A glycine, set in a loop amid arginines and lysines, is the most distinctive residue of the site on this target, a plasmid stabilization protein from Gammaproteobacteria.

Target sequence: MSTVQYSRTAIKGIQKLPANIADQFRTAFQEIADNRGNWNVKKLAGREGYRLRIGGYRGIYKIEGEQVMVLVLDVGPHGGIYK

Starting design, a helical minibinder of 69 residues: DDEYRRRYKAAFRVFNPIYKRLRRAYSRDETRAILKVLFDIFAGDGVVVDVIEDFIDDIKDEIKAARQQ

The two are predicted to dock like this:
């Protein structure tokens, strides 16, 4: 059975996100845990784990056993930097 | 965790001005191709690679958004 766990840092990060983005992250992590969906994910080269992108925001997670462990959610969108 | 984010920010400060100049000078597709070359050059530094990959993904997101308009 696949579950999603959030670190303390990730809980603080998700609270800072716009509500619609936070909902998308919750949905995405659950679908990733269920091996479903087509989310924008990549394995990180500079640390253990993976990076999920939604709407210019990103989350770092790893897979341990049957769990997705959400480690960090960035609250700073990159969209303004690239206009 | 905090060390990764600090190193990411440091690398971003170096590469973001380069990225901005490329975006002013080249198309999205050309900039993406140049970023892939930079990816290969810096392949030995995982944090730098992660920064470059994020720039590449930003271009991909822009292309998707433009097609939906």
């Amino acid at each position: 059975m696949s579950t999603v766990q959030y670190s303390r840092t990730a809980i603080k990060g998700i609270q800072k996100l716009p509500a619609n983005i936070a909902d998308q992250f919750r949905t995405a992590f659950q679908e990733i845990a269920d091996n479903r969906g087509n989310w924008n994910v990549k394995k990180l080269a500079g640390r253990e784990g993976y990076r999920l992108r939604i709407g210019g925001y990103r989350g770092i997670y790893k897979i341990e056993g049957e769990q997705v462990m959400v480690l960090v959610l960035d609250v700073g969108p990159h969209g303004g930097i690239y206009k | 965790d905090d060390e990764y984010r600090r190193r990411y920010k440091a690398a971003f400060r170096v590469f973001n001005p380069i990225y901005k100049r490329l975006r002013r000078a080249y198309s999205r597709d050309e900039t993406r191709a140049i970023l892939k070359v930079l990816f290969d050059i810096f392949a030995g530094d995982g944090v730098v690679v992660d920064v470059i990959e994020d720039f590449i993904d930003d271009i991909k997101d822009e292309i998707k958004a433009a097609r939906q308009q």

Every structure and outcome here is predicted, and none is measured. Each mutant is made from the incumbent, the best design so far, and compared with it.

Problem: What do R5Q in helix 1 and V47I, D50M and D58S in helix 3 do?

Solution: They bring a large predicted loss, and the starting design stays. Originally, binder Arg5 and Asp58 pair with target Asp74 and Arg53, while binder Asp50 hydrogen-bonds to the backbone of target Ala45 and Gly46. The mutant cannot be placed reliably, and no single mutation can be blamed.

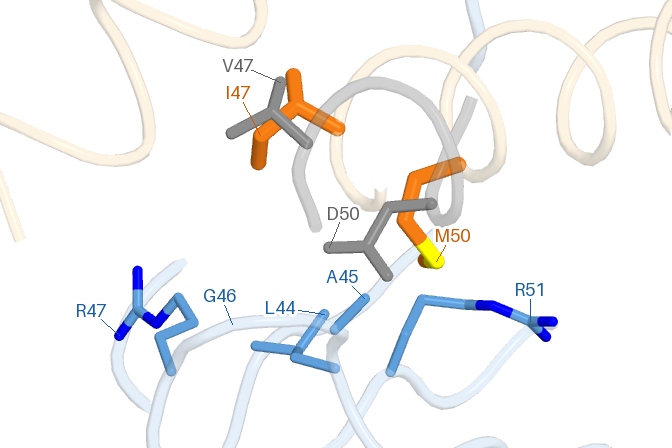
D50M and V47I near target Ala45 and Gly46, with old side chains gray, new ones orange and target residues blue. Dashes in these pictures mark polar contacts in a single prediction; the text counts only contacts that most of the models share.

Problem: How does Y4N in helix 1 fare?

Solution: Predicted affinity increases, and Y4N is carried forward. Binder Tyr4 lies against target Gly46, Arg47 and Ile60, whereas asparagine only grazes the first two. The binder shifts, bringing its Tyr8 onto target Gly46 and Arg47 and its Phe12 onto target Tyr82. Some contacts go, but the smaller side chain may let helix 1 settle better.

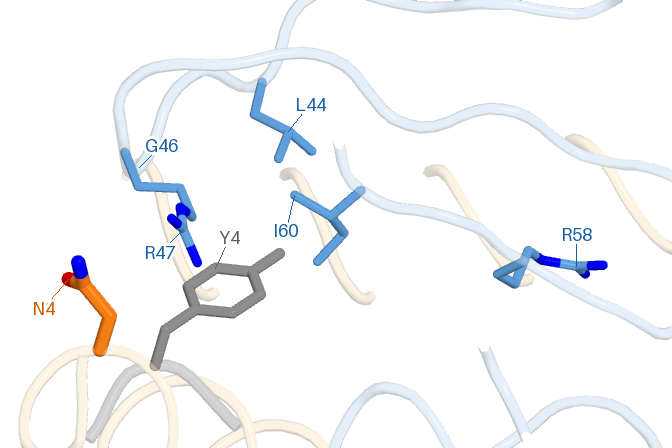
Y4N beside target Gly46, Arg47 and Ile60.

Problem: What follows from D1E at the N-terminus, F39K in helix 2, and F55E and A65R in helix 3?

Solution: The set is computed to be favorable, and this mutant becomes the incumbent. Binder Glu1 forms a salt bridge with target Arg47 that the shorter aspartate lacks, while the other mutated positions make no lasting target contact before or after. Binder Asp54 also trades a hydrogen bond to target Tyr82 for a bridge to target Arg51. The new bridges may help, but no mutation is tested alone.

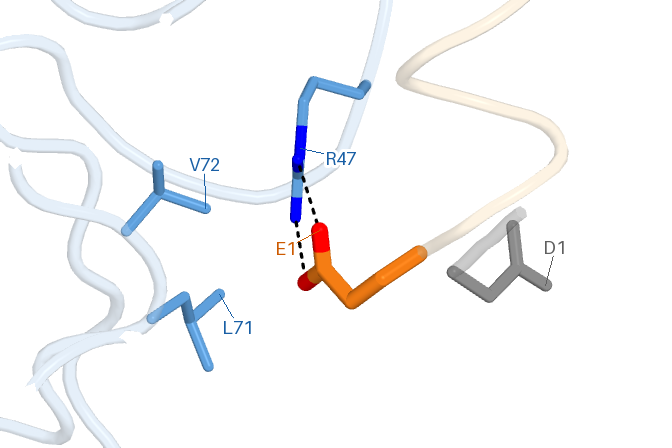
D1E with target Arg47, Leu71 and Val72.

Problem: What is the effect of V47L in helix 3?

Solution: Predicted binding is reduced. Both side chains rest on target Gly46, but binder Arg7 loses its hydrogen bond to that glycine's backbone, and binder Tyr8 leaves target Arg47. Despite new contacts along helix 3, the larger leucine may unsettle helix 1.

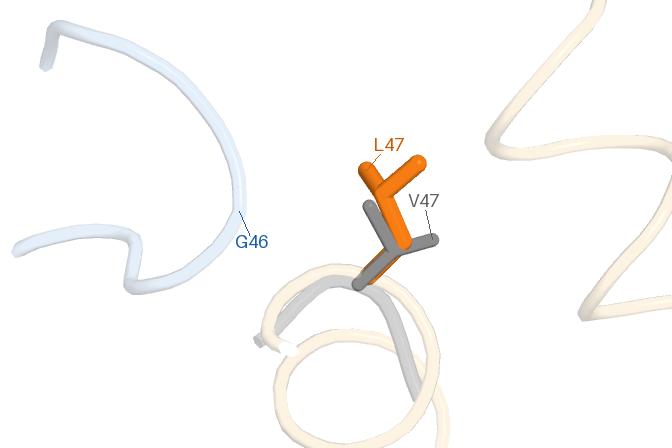
V47L next to target Gly46.

Problem: What happens when N4Y restores the original tyrosine?

Solution: The mutant is inferior by the score, so Asn4 stays. Asparagine touches target Arg47, and the ring adds target Gly46 and Ile60. However, binder Arg7 and Val47 let go of target Gly46, and binder Tyr8 of target Arg47. Bulk here again seems to come at its neighbors' expense.

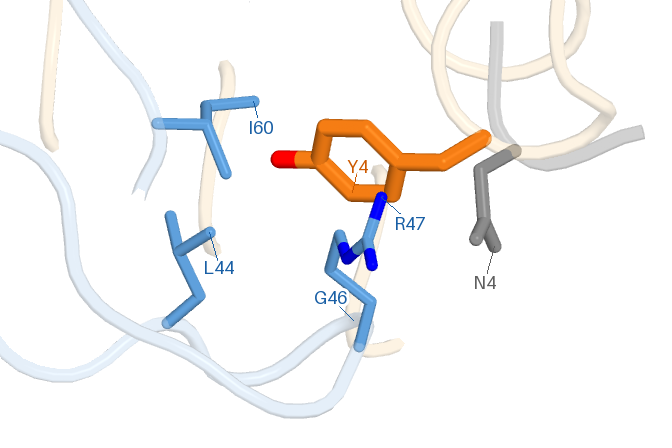
N4Y among target Gly46, Arg47 and Ile60.

Problem: How does the charge reversal R5D in helix 1 turn out?

Solution: Predicted affinity decreases sharply. Binder Arg5 only brushes target Ile81 and Lys83, while aspartate bridges to target Arg47 and meets Val72 in a shifted pose. Binder Arg7, Tyr8 and Val47 lose contacts with the target's Gly46 loop, suggesting that the new bridge comes with a poorer overall fit.

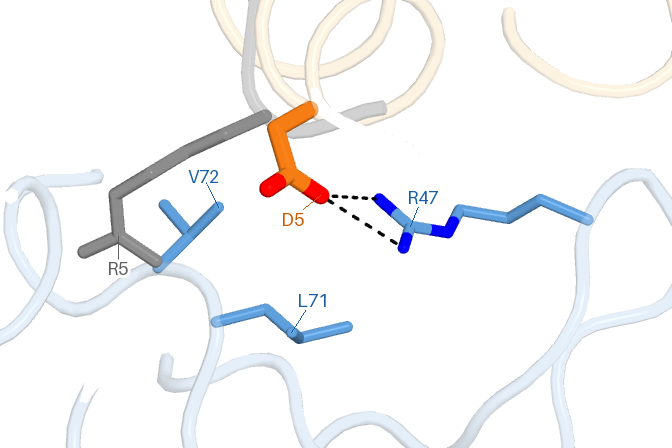
R5D with target Arg47, Leu71 and Val72, the old binder overlaid on the new pose.

Problem: What comes of N4E and Y8I in helix 1 with G46W and D54E in helix 3?

Solution: Together they are computed to be highly unfavorable. In the incumbent, binder Tyr8 lies against target Gly46, Arg47 and Tyr82, and binder Asp54 bridges to target Arg51, Arg53 and Arg58. No dependable complex emerges for the mutant. Disturbing either residue could matter, as could the new charge at binder position 4 or the bulk at 46.

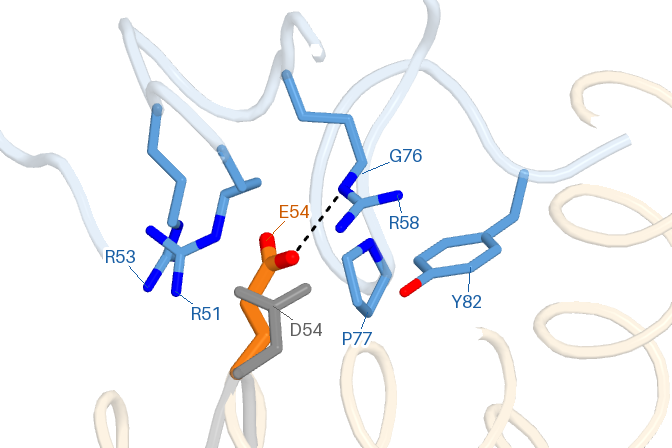
D54E amid target Arg51, Arg53 and Arg58.

Problem: What if E1L is combined with D50K, E53Q and D61Q in helix 3?

Solution: Predicted binding is greatly reduced, with no trustworthy pose. Binder Glu1, Glu53 and Asp61 normally pair with target Arg47, Lys42 and Arg53, respectively. Removing these charges and reversing that of binder Asp50 probably suits so basic a surface poorly.

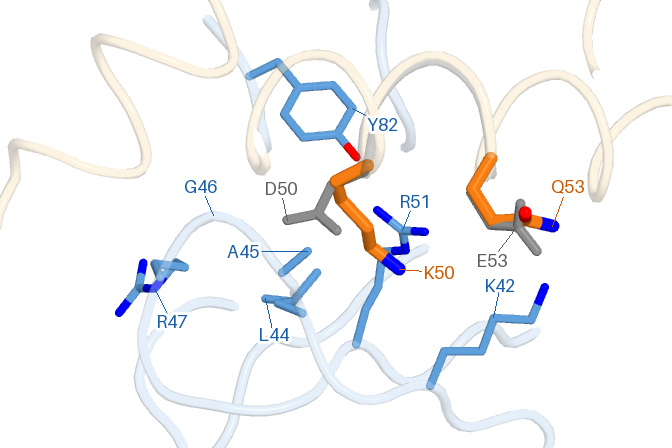
D50K and E53Q near target Lys42, Ala45 and Arg51, the mutant overlaid on the earlier pose.

Problem: What does adding a hydroxyl through F12Y in helix 1 do?

Solution: Predicted binding is essentially unchanged, and Phe12 is kept. Either ring sits against target Pro77 and Tyr82, so the shared aromatic surface appears sufficient, although contacts elsewhere rearrange.

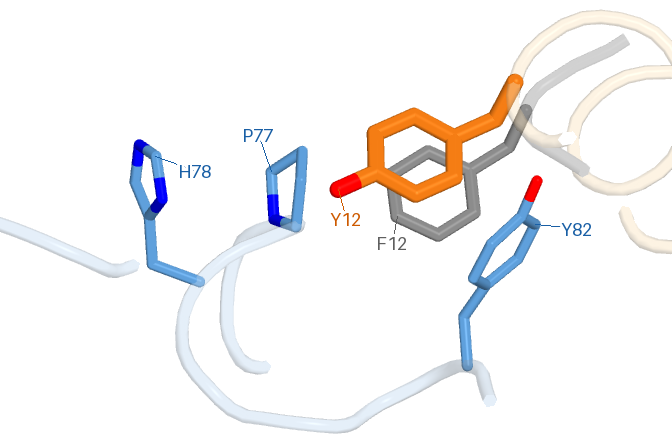
F12Y beside target Pro77, His78 and Tyr82.

Problem: How does E53D, a shorter acid in helix 3, compare?

Solution: It is about level by the score, and Glu53 stays. Glutamate forms a salt bridge with target Lys42, while aspartate scarcely reaches target Lys42 and Arg51. Binder Lys60 also ceases to sit near the like charge of target Lys42, which may offset the missing bridge.

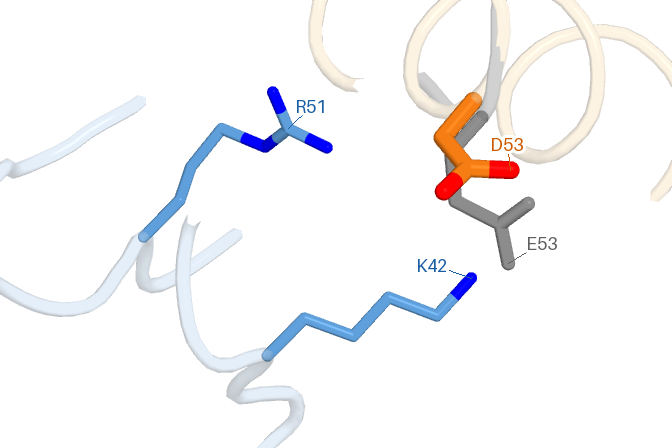
E53D with target Lys42 and Arg51.

Problem: What do V49A, D50W, E53R and D58R, all in helix 3, produce?

Solution: The result is a steep predicted loss, and the binder's placement becomes uncertain. Arginines replace acids that pair with target Lys42, Arg53 and Arg58, inviting repulsion. Tryptophan also cannot accept the backbone hydrogen bonds as binder Asp50 does. These likely costs cannot be separated here.

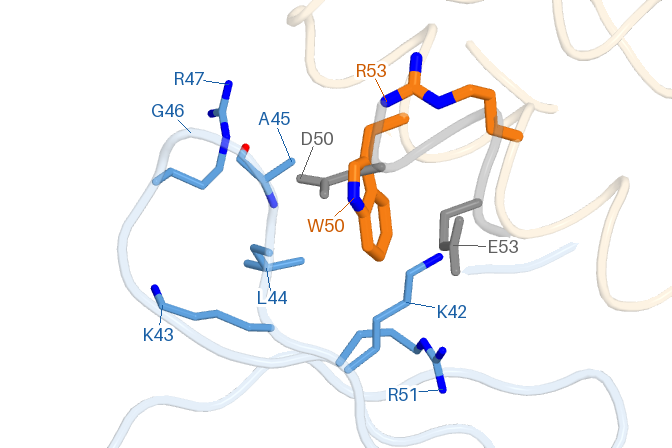
D50W and E53R near target Lys42, Ala45 and Arg51.

Problem: What about R5W and K9Q in helix 1 with D57Y and D61W in helix 3?

Solution: This mutant is far inferior by the score. In the incumbent, binder Lys9 leans on target Lys83, and binder Asp57 and Asp61 bridge to target Lys42 and Arg53. No convincing pose remains. Trading acids for bulky rings is a plausible cause, though the helix 1 mutations may contribute.

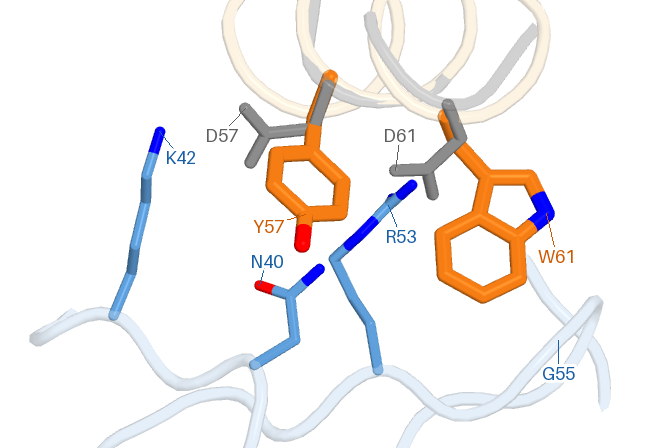
D57Y and D61W near target Asn40, Lys42 and Arg53, the mutant overlaid on the earlier pose.

Problem: What does D50Y in helix 3 do alone?

Solution: Predicted affinity decreases drastically, and the binder finds no reliable position. Its Asp50 nestles against target Leu44 and Ala45 and hydrogen-bonds to the backbone of Ala45 and Gly46. A compact carboxylate suits exposed backbone NH groups, a fit that tyrosine probably cannot copy. The earlier mutants with methionine, lysine or tryptophan here agree with this reading.

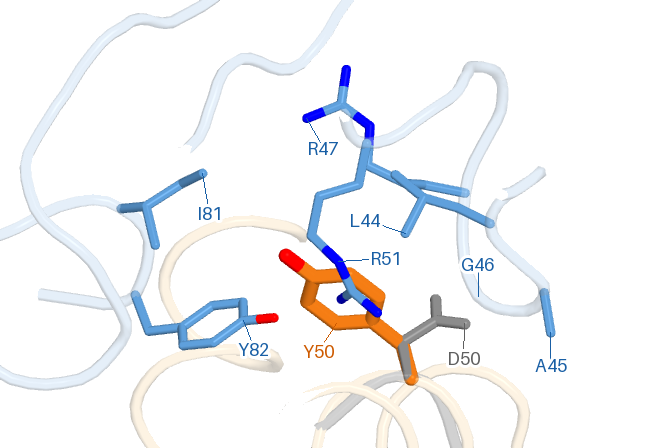
D50Y by target Leu44, Ala45 and Gly46, the mutant overlaid on the earlier pose.

Problem: How does the hydrophobic substitution R5L in helix 1 fare?

Solution: It is computed to be strongly unfavorable. Arginine's light touch on target Ile81 and Lys83 gives way to leucine's on target Thr9 and Arg47. The pose moves, parting binder Arg7 from target Gly46 and binder Tyr8 from target Arg47. Binder Arg5 may help orient the helix, although its sparse contacts do not show how.

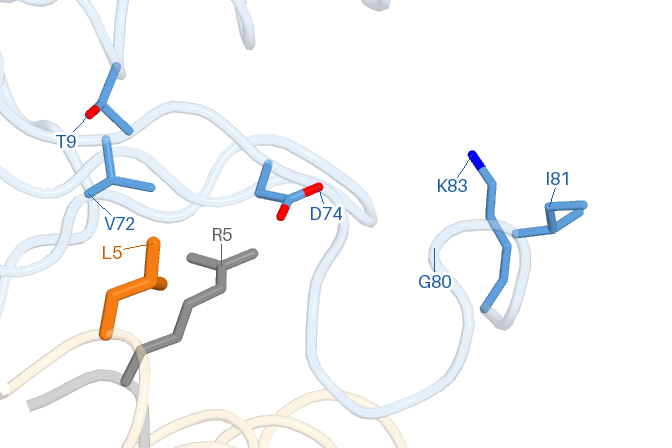
R5L with target Thr9, Ile81 and Lys83.

Problem: What happens with R5K at the same position?

Solution: There is no clear predicted gain or loss, so Arg5 remains. Where arginine skims target Ile81 and Lys83, lysine bridges to target Asp74, though binder Asp54 loses its bridge to target Arg51. Set beside aspartate and leucine, this suggests that a long, positive side chain is what counts.

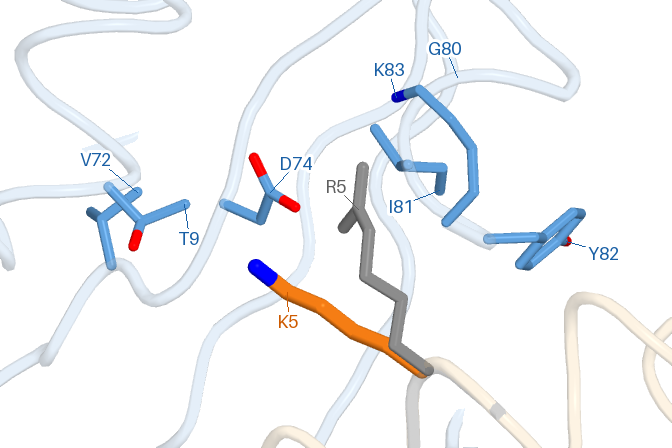
R5K with target Asp74, Ile81 and Lys83.

Problem: How does D58E, a longer acid in helix 3, compare?

Solution: It gives a predicted loss. Binder Asp58 bridges to target Arg53 and Arg58, whereas glutamate keeps only the Arg53 bridge and touches target His78. Binder Asp50 and Asp54 also lose contacts with target Arg51. The charge is the same, so the extra length probably fits these arginines less well.

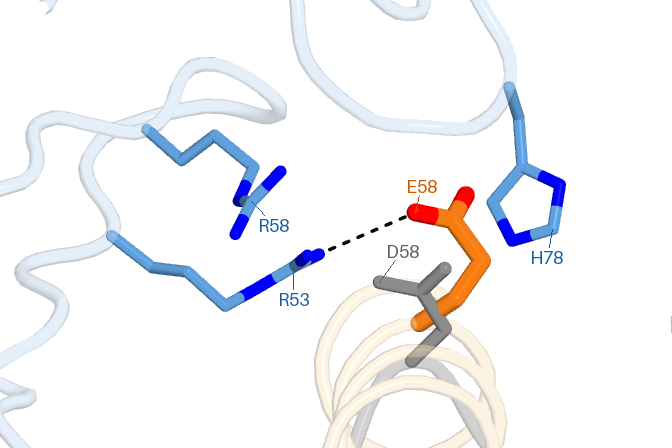
D58E beside target Arg53, Arg58 and His78.

The best design overall carries D1E, Y4N, F39K, F55E and A65R. Its predicted binding is improved over the start, and its interface is modelled with confidence.

Final sequence: EDENRRRYKAAFRVFNPIYKRLRRAYSRDETRAILKVLKDIFAGDGVVVDVIEDEIDDIKDEIKRARQQ

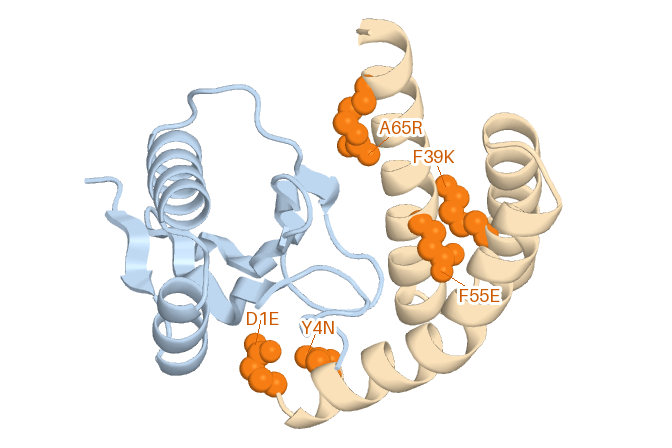
The whole final complex, target pale blue and binder pale orange, with side chains that differ from the start as orange spheres.

The predictions favor an acidic helix 3 laid along the target's Lys42, Arg51, Arg53 and Arg58. Binder Asp50 appears to anchor it to the backbone of target Ala45 and Gly46, while binder Glu53, Asp54, Asp57, Asp58 and Asp61 supply salt bridges. Position 53 accepts either acid, but position 58 prefers aspartate.

On binder helix 1, they favor asparagine over tyrosine at 4 and arginine or lysine at 5, with either phenylalanine or tyrosine at 12. Binder Glu1, Arg7 and Tyr8 engage the target's Gly46 loop, though none is tested alone. In the binder, the predictions argue against extra bulk at 4 or 47, removing the positive charge at 5, replacing Asp50, and stripping several acids from the face that meets the target.